# A nanobody on the strands and loops of an insect cupin-like protein

The surface covered by this nanobody combined short stretches of β-strand with neighbouring loops. The strands offered mostly small side chains, such as valine, alanine, threonine and serine, along with two aromatic rings. The loops added a phenylalanine, a methionine and several charged groups. The target was a cupin-like domain-containing protein from Neoptera.

Target sequence: SIDGPLVLQNITRSDFAPFAYSSQPIIIKNAVAHWPALKLLNYSYLKDLYEKVPGAMDEDCQFLHFRSADIKSLKDFFSMPKSRVEMKDGSDLTWYVGWSNCHPVVLEELRKLYPRPHFLPEDAEMPNTDYIFLGFEQGAFMHLDYIPRLMWQAQLQGNKTWVLAPTPECDSVCHTFSFYVEPGDAVLVDTRMWYHGTSIPKGQFALTIQSEYG

Starting nanobody sequence: QVQLVESGGGSVQAGGSLRLSCAASGQTDSIWIMGWFRQAPGKEREGVAALDTNNGNTYYADSVKGRFTVSLDNAKNTVYLQMNSLKPEDTALYYCAAIHAPLREPLTQRFYLYWGQGTQVTVSA

In silico complex, binder last:
């Protein structure tokens, strides 16, 4: 019976091995709390990096459109006025964006801030694409992903609530539930088998990095 | 966790009005959608009205449009269903429901995580 995530802490690669491909939802508390990304990754860092690397803002592997934001591309995103980026002026026009990053130079630089998670199996393959999500007060609709691998998501700033609901493959033993994620936590969900949606508390900023493994 | 408690049900003659309340407690800051559902004897539970707490959008079943209004009091974490021009076919057990994520179909009970115990509304001819 699954009615909540498996909660782990202080694990080694060998400790994680029995769970790595189980497809059960997992939170590893403070798994990535030591990453430089928690302190260094922000809008300004991303803007500077994307602006200085030729071709980095090309659209072919990039923006995952969120219909609640009027931001259509990385160019639009990195052109936002500072007052909107910070949401300091009391505006009701919140924003939340995500994109996949497959540019090899940008990927290499970002991965200096968030290295390969230490708990992943040594032979687990990682793609040449990572996802970045950040913003305010928005969430993801309940959905499934159509991806070939399992995913992990690292919470770097702010908090997030996830809702998971089972697909028919697990209906008899799996239940719908929610869980709360804090900075430094890693979330592992088989997003092909679990409907999932998220929310960020009103008025709060959140930033996450996501990749696949398999 | 979130707890939902409905109130305001009762008996009324056709053409009358009632206001239902649903008080939420617990982790209410992260509630995204609150919805009202109803179940008449011998029928499937159906969506009546819903409210997206993030953008204020409201949703109504065709059978209640123009007669029912959903609203939210953020200070009290309470959603209301104002029911006007009531008909005998509105007789049902009314449930409040909530979830921490946005929904594409807010009037479909799929994915709603928290449910109240319901409050009875009876409309006599």
């Amino acid at each position: 019976s699954i009615d909540g995530p498996l909660v782990l802490q202080n694990i080694t690669r060998s400790d994680f091995a029995p769970f790595a491909y189980s497809s059960q939802p997992i939170i590893i508390k403070n798994a990535v709390a030591h990453w430089p990304a928690l302190k260094l990754l922000n809008y300004s860092y991303l803007k500077d990096l994307y602006e200085k690397v030729p071709g980095a803002m090309d659209e072919d592997c990039q923006f995952l459109h969120f219909r609640s934001a009027d931001i259509k591309s990385l160019k639009d995103f990195f052109s936002m006025p500072k007052s909107r980026v910070e949401m300091k002026d009391g505006s009701d026009l919140t924003w939340y964006v995500g994109w996949s990053n497959c540019h090899p130079v940008v990927l290499e630089e970002l991965r200096k801030l968030y290295p390969r998670p230490h708990f992943l199996p040594e032979d687990a393959e990682m793609p040449n694409t990572d996802y970045i999500f950040l913003g305010f007060e928005q969430g993801a609709f309940m959905h499934l992903d159509y991806i070939p691998r399992l995913m992990w998501q690292a919470q770097l700033q702010g908090n997030k609530t996830w809702v998971l609901a089972p697909t028919p493959e697990c209906d008899s033993v799996c239940h719908t539930f929610s869980f709360y994620v804090e900075p430094g936590d890693a979330v592992l969900v088989d997003t092909r088998m679990w409907y999932h949606g998220t929310s960020i508390p009103k008025g709060q900023f959140a930033l996450t990095i996501q990749s696949e493994y398999g | 966790q979130v707890q939902l408690v409905e109130s305001g049900g009762g008996s009324v003659q056709a053409g009358g009005s009632l206001r239902l309340s649903c008080a939420a407690s617990g982790q209410t800051d992260s509630i995204w959608i609150m919805g009202w559902f109803r179940q008449a004897p011998g029928k499937e539970r159906e969506g009546v009205a819903a409210l997206d707490t993030n953008n204020g959008n409201t949703y109504y079943a065709d059978s209640v449009k123009g007669r029912f209004t959903v609203s939210l009091d953020n200070a009290k974490n309470t959603v209301y269903l104002q029911m006007n021009s009531l008909k005998p076919e509105d007789t049902a057990l009314y449930y409040c429901a909530a979830i921490h994520a946005p929904l594409r179909e807010p009037l479909t009970q799929r994915f709603y995580l928290y449910w109240g115990q319901g409050t009875q509304v009876t409309v006599s001819a």

Nothing was measured: every structure and outcome here came from computational prediction. Residues are numbered sequentially along each chain, without an antibody numbering scheme. Each variant was compared with the template, meaning the best design up to that point. At the outset, the nanobody's third binding loop, CDR3, supplied most of the contacts.

## CDR3 against the strands

The first variant combined p.His100Tyr and p.Leu103Met in CDR3, and its affinity was estimated to be close to the template's. Tyr100 kept histidine's packing against target Thr161 and its backbone hydrogen bond to Ser199, while also reaching Ser178. Met103 only grazed target Phe141 and Met142, whereas leucine had rested against Met142, and binder Arg110 lost its hydrogen bond to target Tyr195. Gains and losses may have cancelled, and the template stayed.

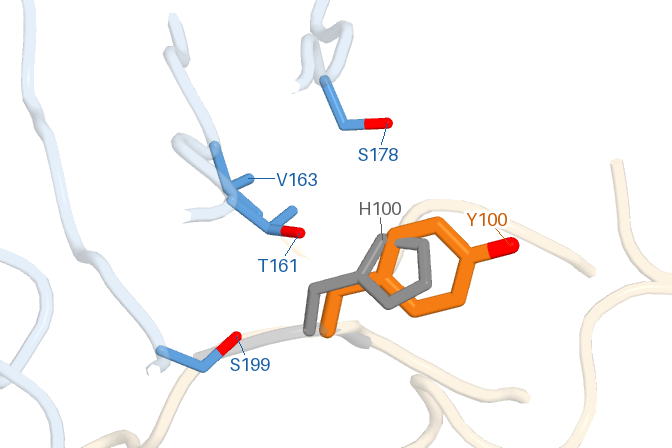
The p.His100Tyr substitution, with the old side chain in gray, the new one in orange, and target Thr161, Val163, Ser178 and Ser199 in blue. In every panel, a dashed line is a polar contact in that particular model; the description keeps to bonds found in a majority of the models.

With p.Phe111Asn, later in CDR3, the predicted interface was far worse than the template's. Phenylalanine had lain against target Met142, Ala165 and Tyr195, and the variant could not be placed reliably. A small polar amide was probably a poor replacement for a ring covering this hydrophobic patch.

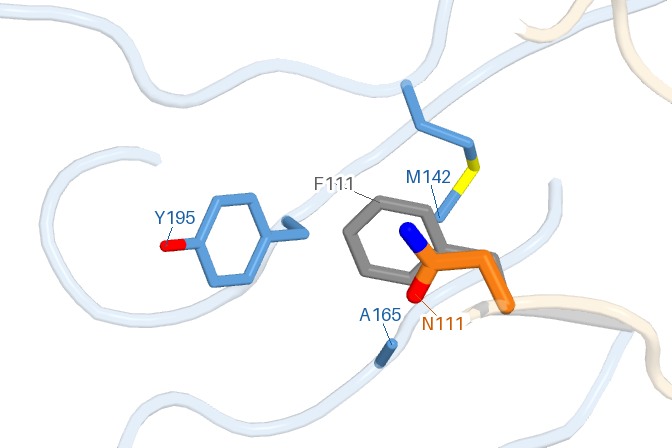
The p.Phe111Asn variant laid onto the template's pose, beside target Met142, Ala165 and Tyr195.

Computationally, the binder carrying p.His100Asp and p.Ala101Gly bound less favorably than the template. Asp100 exchanged packing on target Thr161 for a hydrogen bond to Ser178. Glycine removed the methyl group that had nestled against target Val163, Gly197 and Thr198. Next door, binder Pro102 lost its contacts with target Gly139 and Ala140 and its backbone hydrogen bond with Met142, suggesting a less well seated loop.

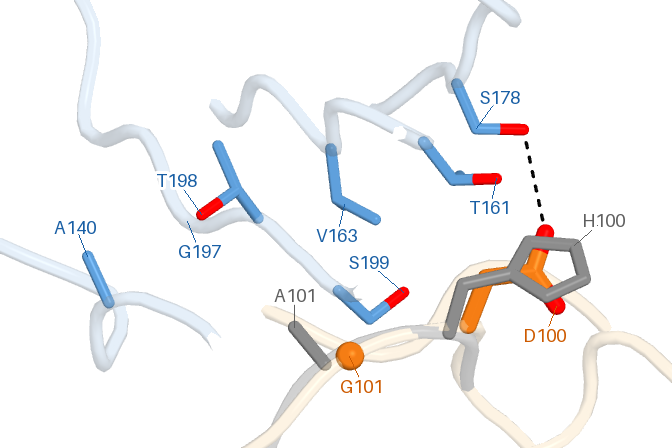
The p.His100Asp and p.Ala101Gly substitutions, with target residues including Thr161, Val163, Ser178 and Ser199.

## CDR2 and the middle of CDR3

Pairing p.Asn54Asp in CDR2 with p.Ala101Gly gave an estimated affinity near the template's, and neither was kept. Asn54 had merely brushed target Glu137, whereas Asp54 formed a salt bridge with target Arg67. Gly101 again gave up alanine's packing, and binder His100 lost its bond to target Ser199. New interactions, including a salt bridge between binder Arg110 and target Asp171, may have compensated.

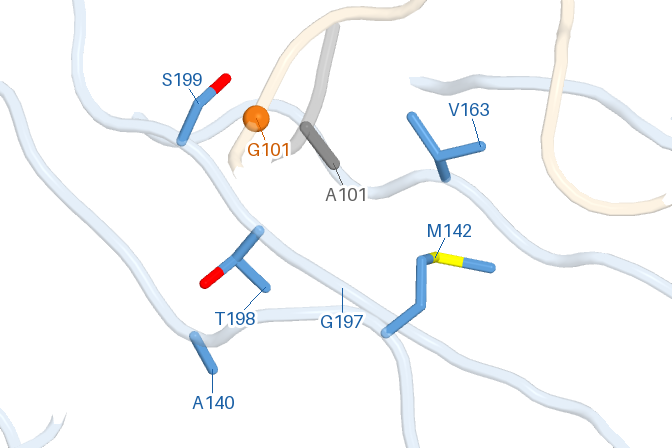
The p.Ala101Gly substitution near target Val163, Gly197, Thr198 and Ser199.

For p.Asn54Arg with p.Arg104Tyr in CDR3, the modelled interface was better than the template's. The long Arg54 side chain hydrogen-bonded to the target backbone at Glu137 and Ile200 and lay against Lys202. Tyr104 leaned on target Phe141 as arginine had. Binder Ala101 gained contact with target Met142, while binder Trp32 left target Glu137. The new hydrogen bonds offered a plausible explanation, although neither substitution was tested alone. Both entered the template.

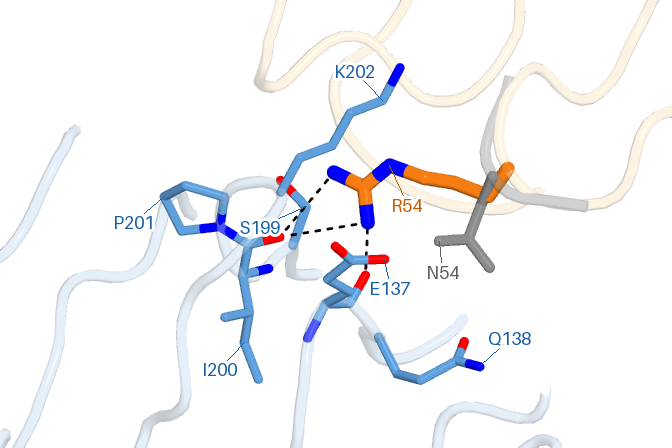
The p.Asn54Arg substitution beside target Glu137, Ile200 and Lys202.

The binder carrying p.His100Asp and p.Tyr104Pro was computed to bind less well than this new template. Asp100 preserved the contacts with target Thr161 and Ser199, and Pro104 still met target Phe141. Elsewhere, binder Ala101 lost target Met142, but new hydrogen bonds formed to target Thr161 and Lys202. The contacts did not clearly explain the decline.

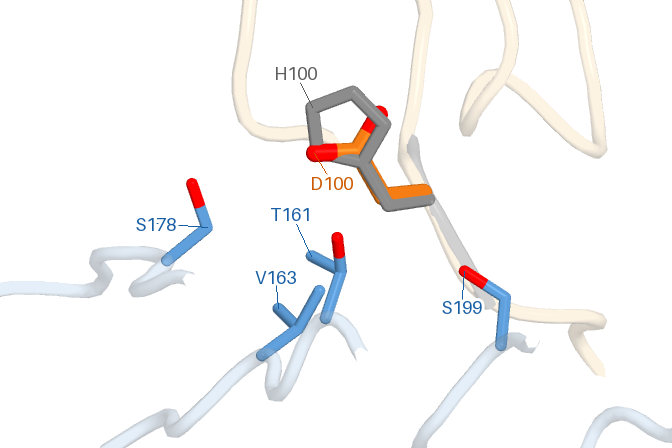
The p.His100Asp substitution with target Thr161, Val163, Ser178 and Ser199.

Estimated affinity for the p.Arg54Asp and p.His100Asp variant was lower than the template's. Asp54 traded arginine's bonds to the target backbone for the salt bridge with Arg67, and Asp100 no longer packed against target Thr161. Binder Arg110 gained a salt bridge with target Asp171, so added charge pairs did not guarantee a better prediction.

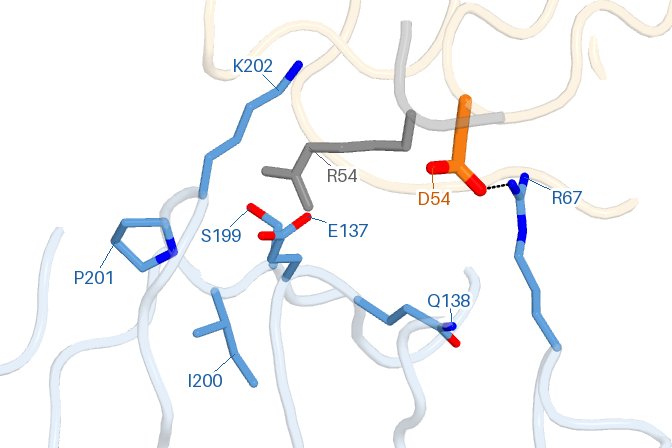
The p.Arg54Asp substitution among target Arg67, Glu137, Ile200 and Lys202.

## The flanks of CDR3 and the adjoining loops

With p.Leu113Tyr, near the end of CDR3, the predicted interface was worse than the template's. Leucine had touched target Thr176, Phe177 and Ser178, while tyrosine retained the first two and lost Ser178. A branched aliphatic side chain may have fitted this stretch better than a flat ring.

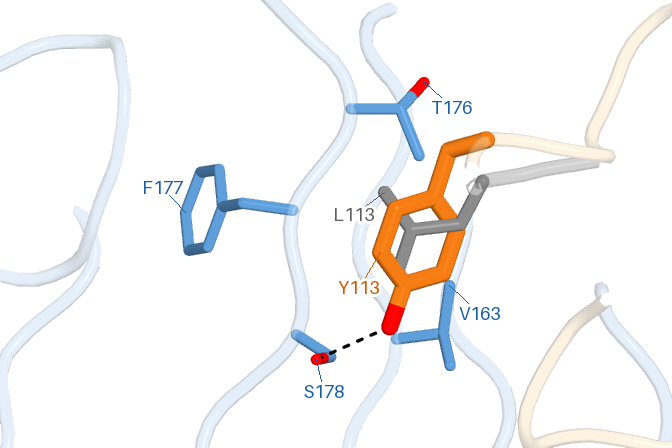
The p.Leu113Tyr substitution against target Val163, Thr176, Phe177 and Ser178.

Computationally, the binder with p.Ile99Phe and p.Pro102Asn in CDR3 bound far less favorably than the template. Phe99 kept target Met142 and Val163 and added Thr176. Asn102 retained target Phe141 and the backbone bond with Met142 but lost Ala140. Binder His100 also parted from target Thr161 and Ser199, and binder Leu113 from target Phe177. Extra bulk, the loss of proline's rigidity, or both could have displaced the loop.

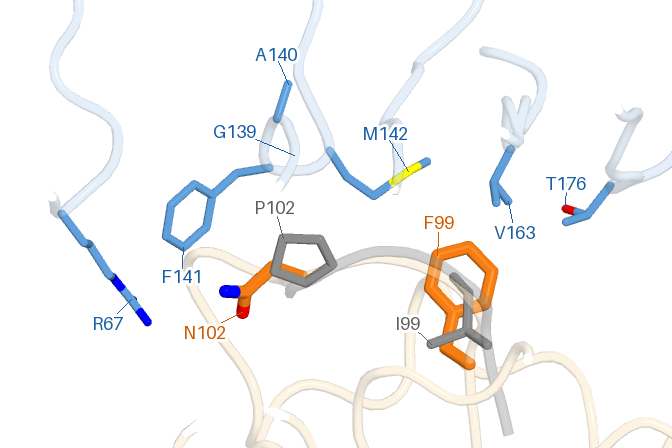
The p.Pro102Asn and p.Ile99Phe substitutions near target Ala140, Phe141, Met142, Val163 and Thr176.

Combining p.Arg54Asp with p.Thr108Val in CDR3 lowered the estimated affinity relative to the template. Neither side chain at binder position 108 made lasting contact with the target. Asp54 again paired with target Arg67 at the expense of the Glu137, Ile200 and Lys202 contacts. That exchange seemed the likelier cause, though an indirect effect of Val108 remained possible.

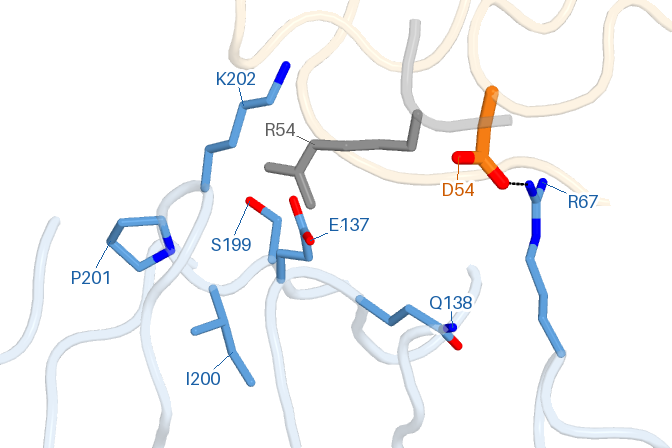
The p.Arg54Asp substitution with target Arg67, Glu137, Gln138, Ile200 and Lys202.

For p.His100Thr with p.Tyr104Arg, the modelled interface was better than the template's. Thr100 gave up packing on target Thr161 but kept the backbone bond to Ser199, and the restored Arg104 still rested on target Phe141. Binder Arg110 gained a salt bridge with target Asp171 and a backbone hydrogen bond to Thr176. These may have helped, but both had also appeared in poorer variants. The two substitutions were carried forward together, their separate contributions unknown.

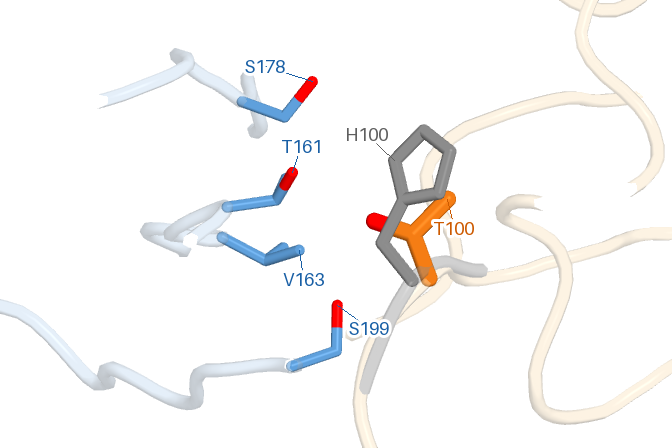
The p.His100Thr substitution beside target Thr161, Val163, Ser178 and Ser199.

## CDR3 between the Asp171 and Phe141 loops

The binder carrying p.Arg110Ile in CDR3 was computed to bind far less well than the template. Arg110 had hydrogen-bonded to the backbone of target Pro166, packed against Pro168 and Tyr195, and made the links to Asp171 and Thr176. With isoleucine, no dependable binding arrangement emerged. Its short, uncharged side chain presumably could not supply arginine's reach or polar interactions.

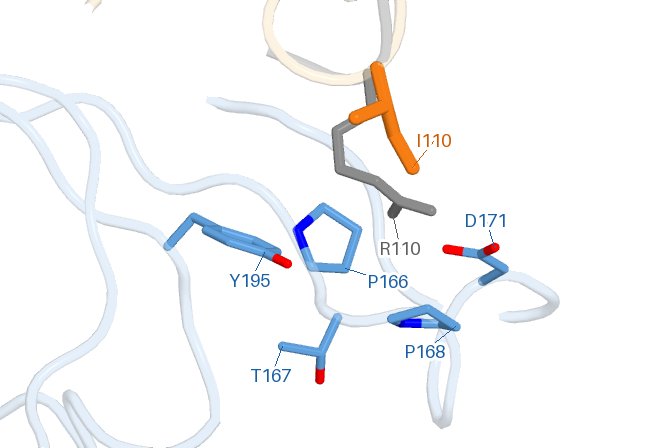
The p.Arg110Ile variant laid onto the template's pose, near target Pro166, Pro168, Asp171 and Tyr195.

The p.Leu103Asn variant's affinity was estimated to be similar to the template's. Asparagine lay against target Met142, as leucine had, suggesting that this position did not strictly need a hydrophobic side chain. The template kept leucine.

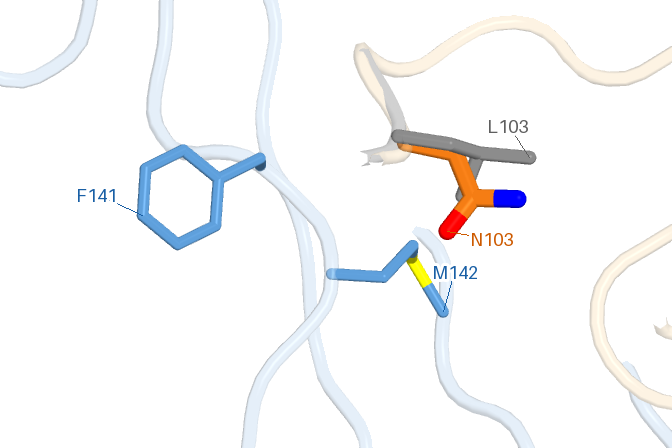
The p.Leu103Asn substitution with target Phe141 and Met142.

With p.Ala101Gly and p.Arg104Pro, the predicted interface was far worse than the template's. Ala101 had contacted target Val163, Gly197 and Thr198, and Arg104 had contacted target Phe141, but the variant's placement was too uncertain to assign contacts. Loosening the backbone at one point while constraining it at another may have distorted CDR3.

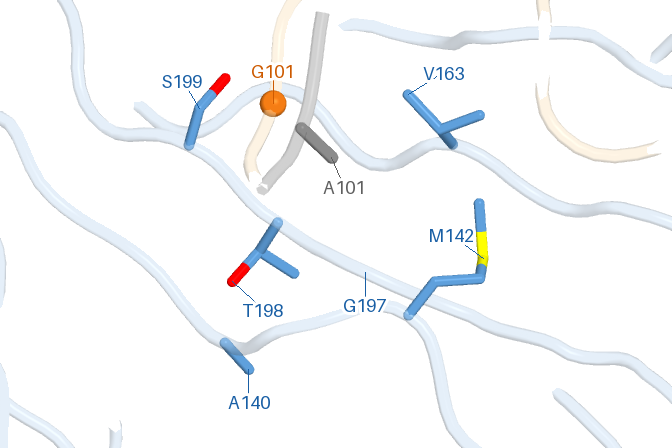
The p.Ala101Gly substitution among target Ala140, Met142, Val163, Gly197 and Thr198.

## The strand surface and its rim

Computationally, the binder with p.Asp29Tyr in CDR1 and p.Leu113Phe bound far less favorably than the template. Asp29 had only skimmed target Lys202, and Tyr29 found no stable partner. Phe113, like tyrosine before it, lost target Ser178. Binder Ala101 also lost target Thr198, and binder Arg110 lost target Pro168 and Asp171. A ring at position 113 again appeared to fit poorly, although Tyr29 could have contributed.

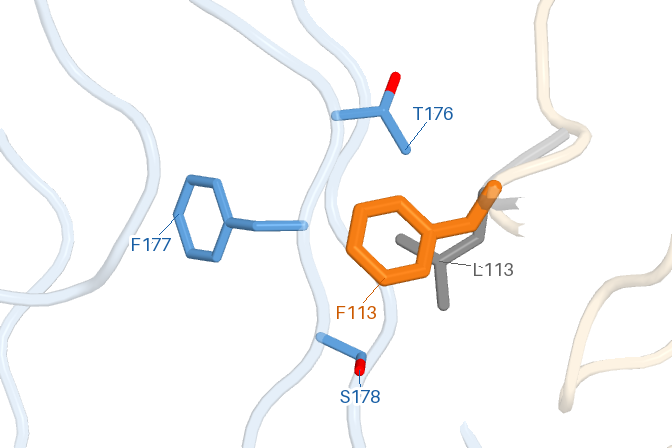
The p.Leu113Phe substitution against target Thr176, Phe177 and Ser178.

The p.Ala101Val variant's affinity was estimated to be higher than the template's. Valine met the same target residues as alanine, namely Val163, Gly197 and Thr198, and probably filled the space over them more completely. The gain came despite binder Arg54 losing its bond to target Glu137 and binder Ile99 losing target Met142. Val101 joined the template.

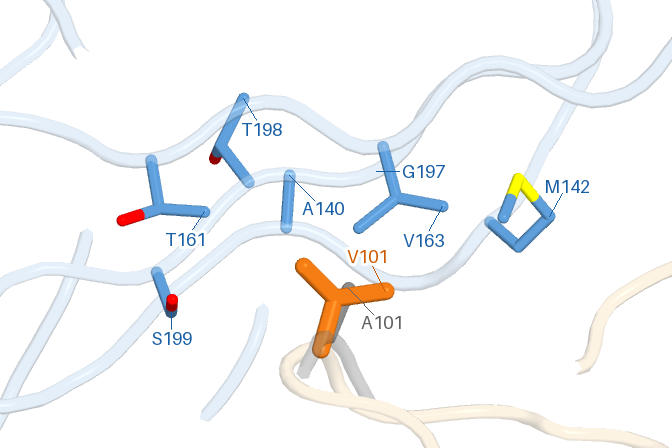
The p.Ala101Val substitution near target Val163, Gly197, Thr198 and Ser199.

For p.Arg110Lys with p.Tyr112Trp, both in CDR3, the modelled interface was worse than the template's. Lys110 held none of arginine's contacts with target Pro166, Asp171, Thr176 and Tyr195, and Trp112 lost tyrosine's faint contact with target Thr176. Renewed hydrogen bonds from binder Arg54 did not make up the difference. Positive charge alone seemed insufficient at position 110, perhaps because lysine lacks arginine's broad hydrogen-bonding group, though it was not tested separately.

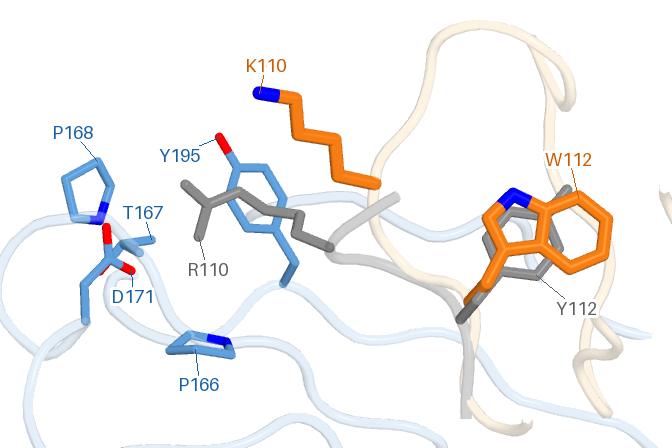
The p.Arg110Lys and p.Tyr112Trp substitutions with target Pro166, Pro168, Asp171 and Tyr195.

## The whole interface

The best design carried p.Asn54Arg, p.His100Thr and p.Ala101Val, with position 104 back to its original arginine. It was predicted to be far better than the starting nanobody, and its interface was modelled with confidence.

Final sequence: QVQLVESGGGSVQAGGSLRLSCAASGQTDSIWIMGWFRQAPGKEREGVAALDTRNGNTYYADSVKGRFTVSLDNAKNTVYLQMNSLKPEDTALYYCAAITVPLREPLTQRFYLYWGQGTQVTVSA

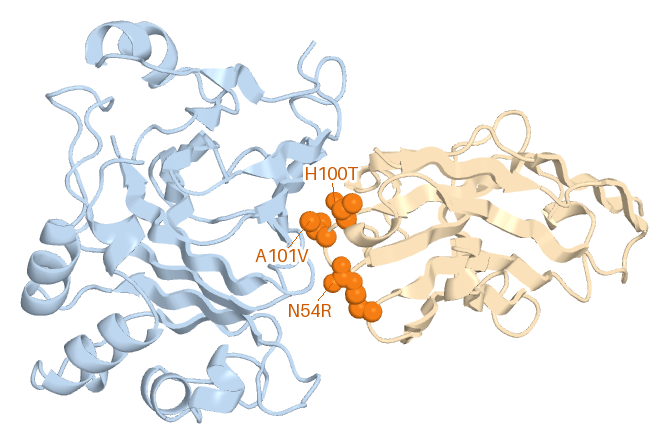
The final complex, with the target in pale blue, the binder in pale orange and the side chains that differ from the start as orange spheres.

The predictions favored an interface carried by CDR3. At its centre, they preferred valine at binder position 101, over target Val163, Gly197 and Thr198. On either side, binder Thr100 and Pro102 made backbone hydrogen bonds to target Ser199 and Met142. They also favored arginine at binder position 110, reaching target Pro166 and Asp171, an aromatic Phe111 over target Met142, Ala165 and Tyr195, and an aliphatic Leu113 along target Thr176 to Ser178. Binder position 103 was more tolerant. In CDR2, Arg54 fared better than aspartate in paired substitutions, but it ended near the like-charged target Lys202, leaving its role uncertain.

The predictions argued against removing binder Arg110 or Phe111 and against an aromatic ring at 113. With less certainty, because these substitutions always came in pairs, they also disfavored aspartate at 100, proline at 104 and the combination of Phe99 with Asn102. No variant with glycine at 101 improved on its template.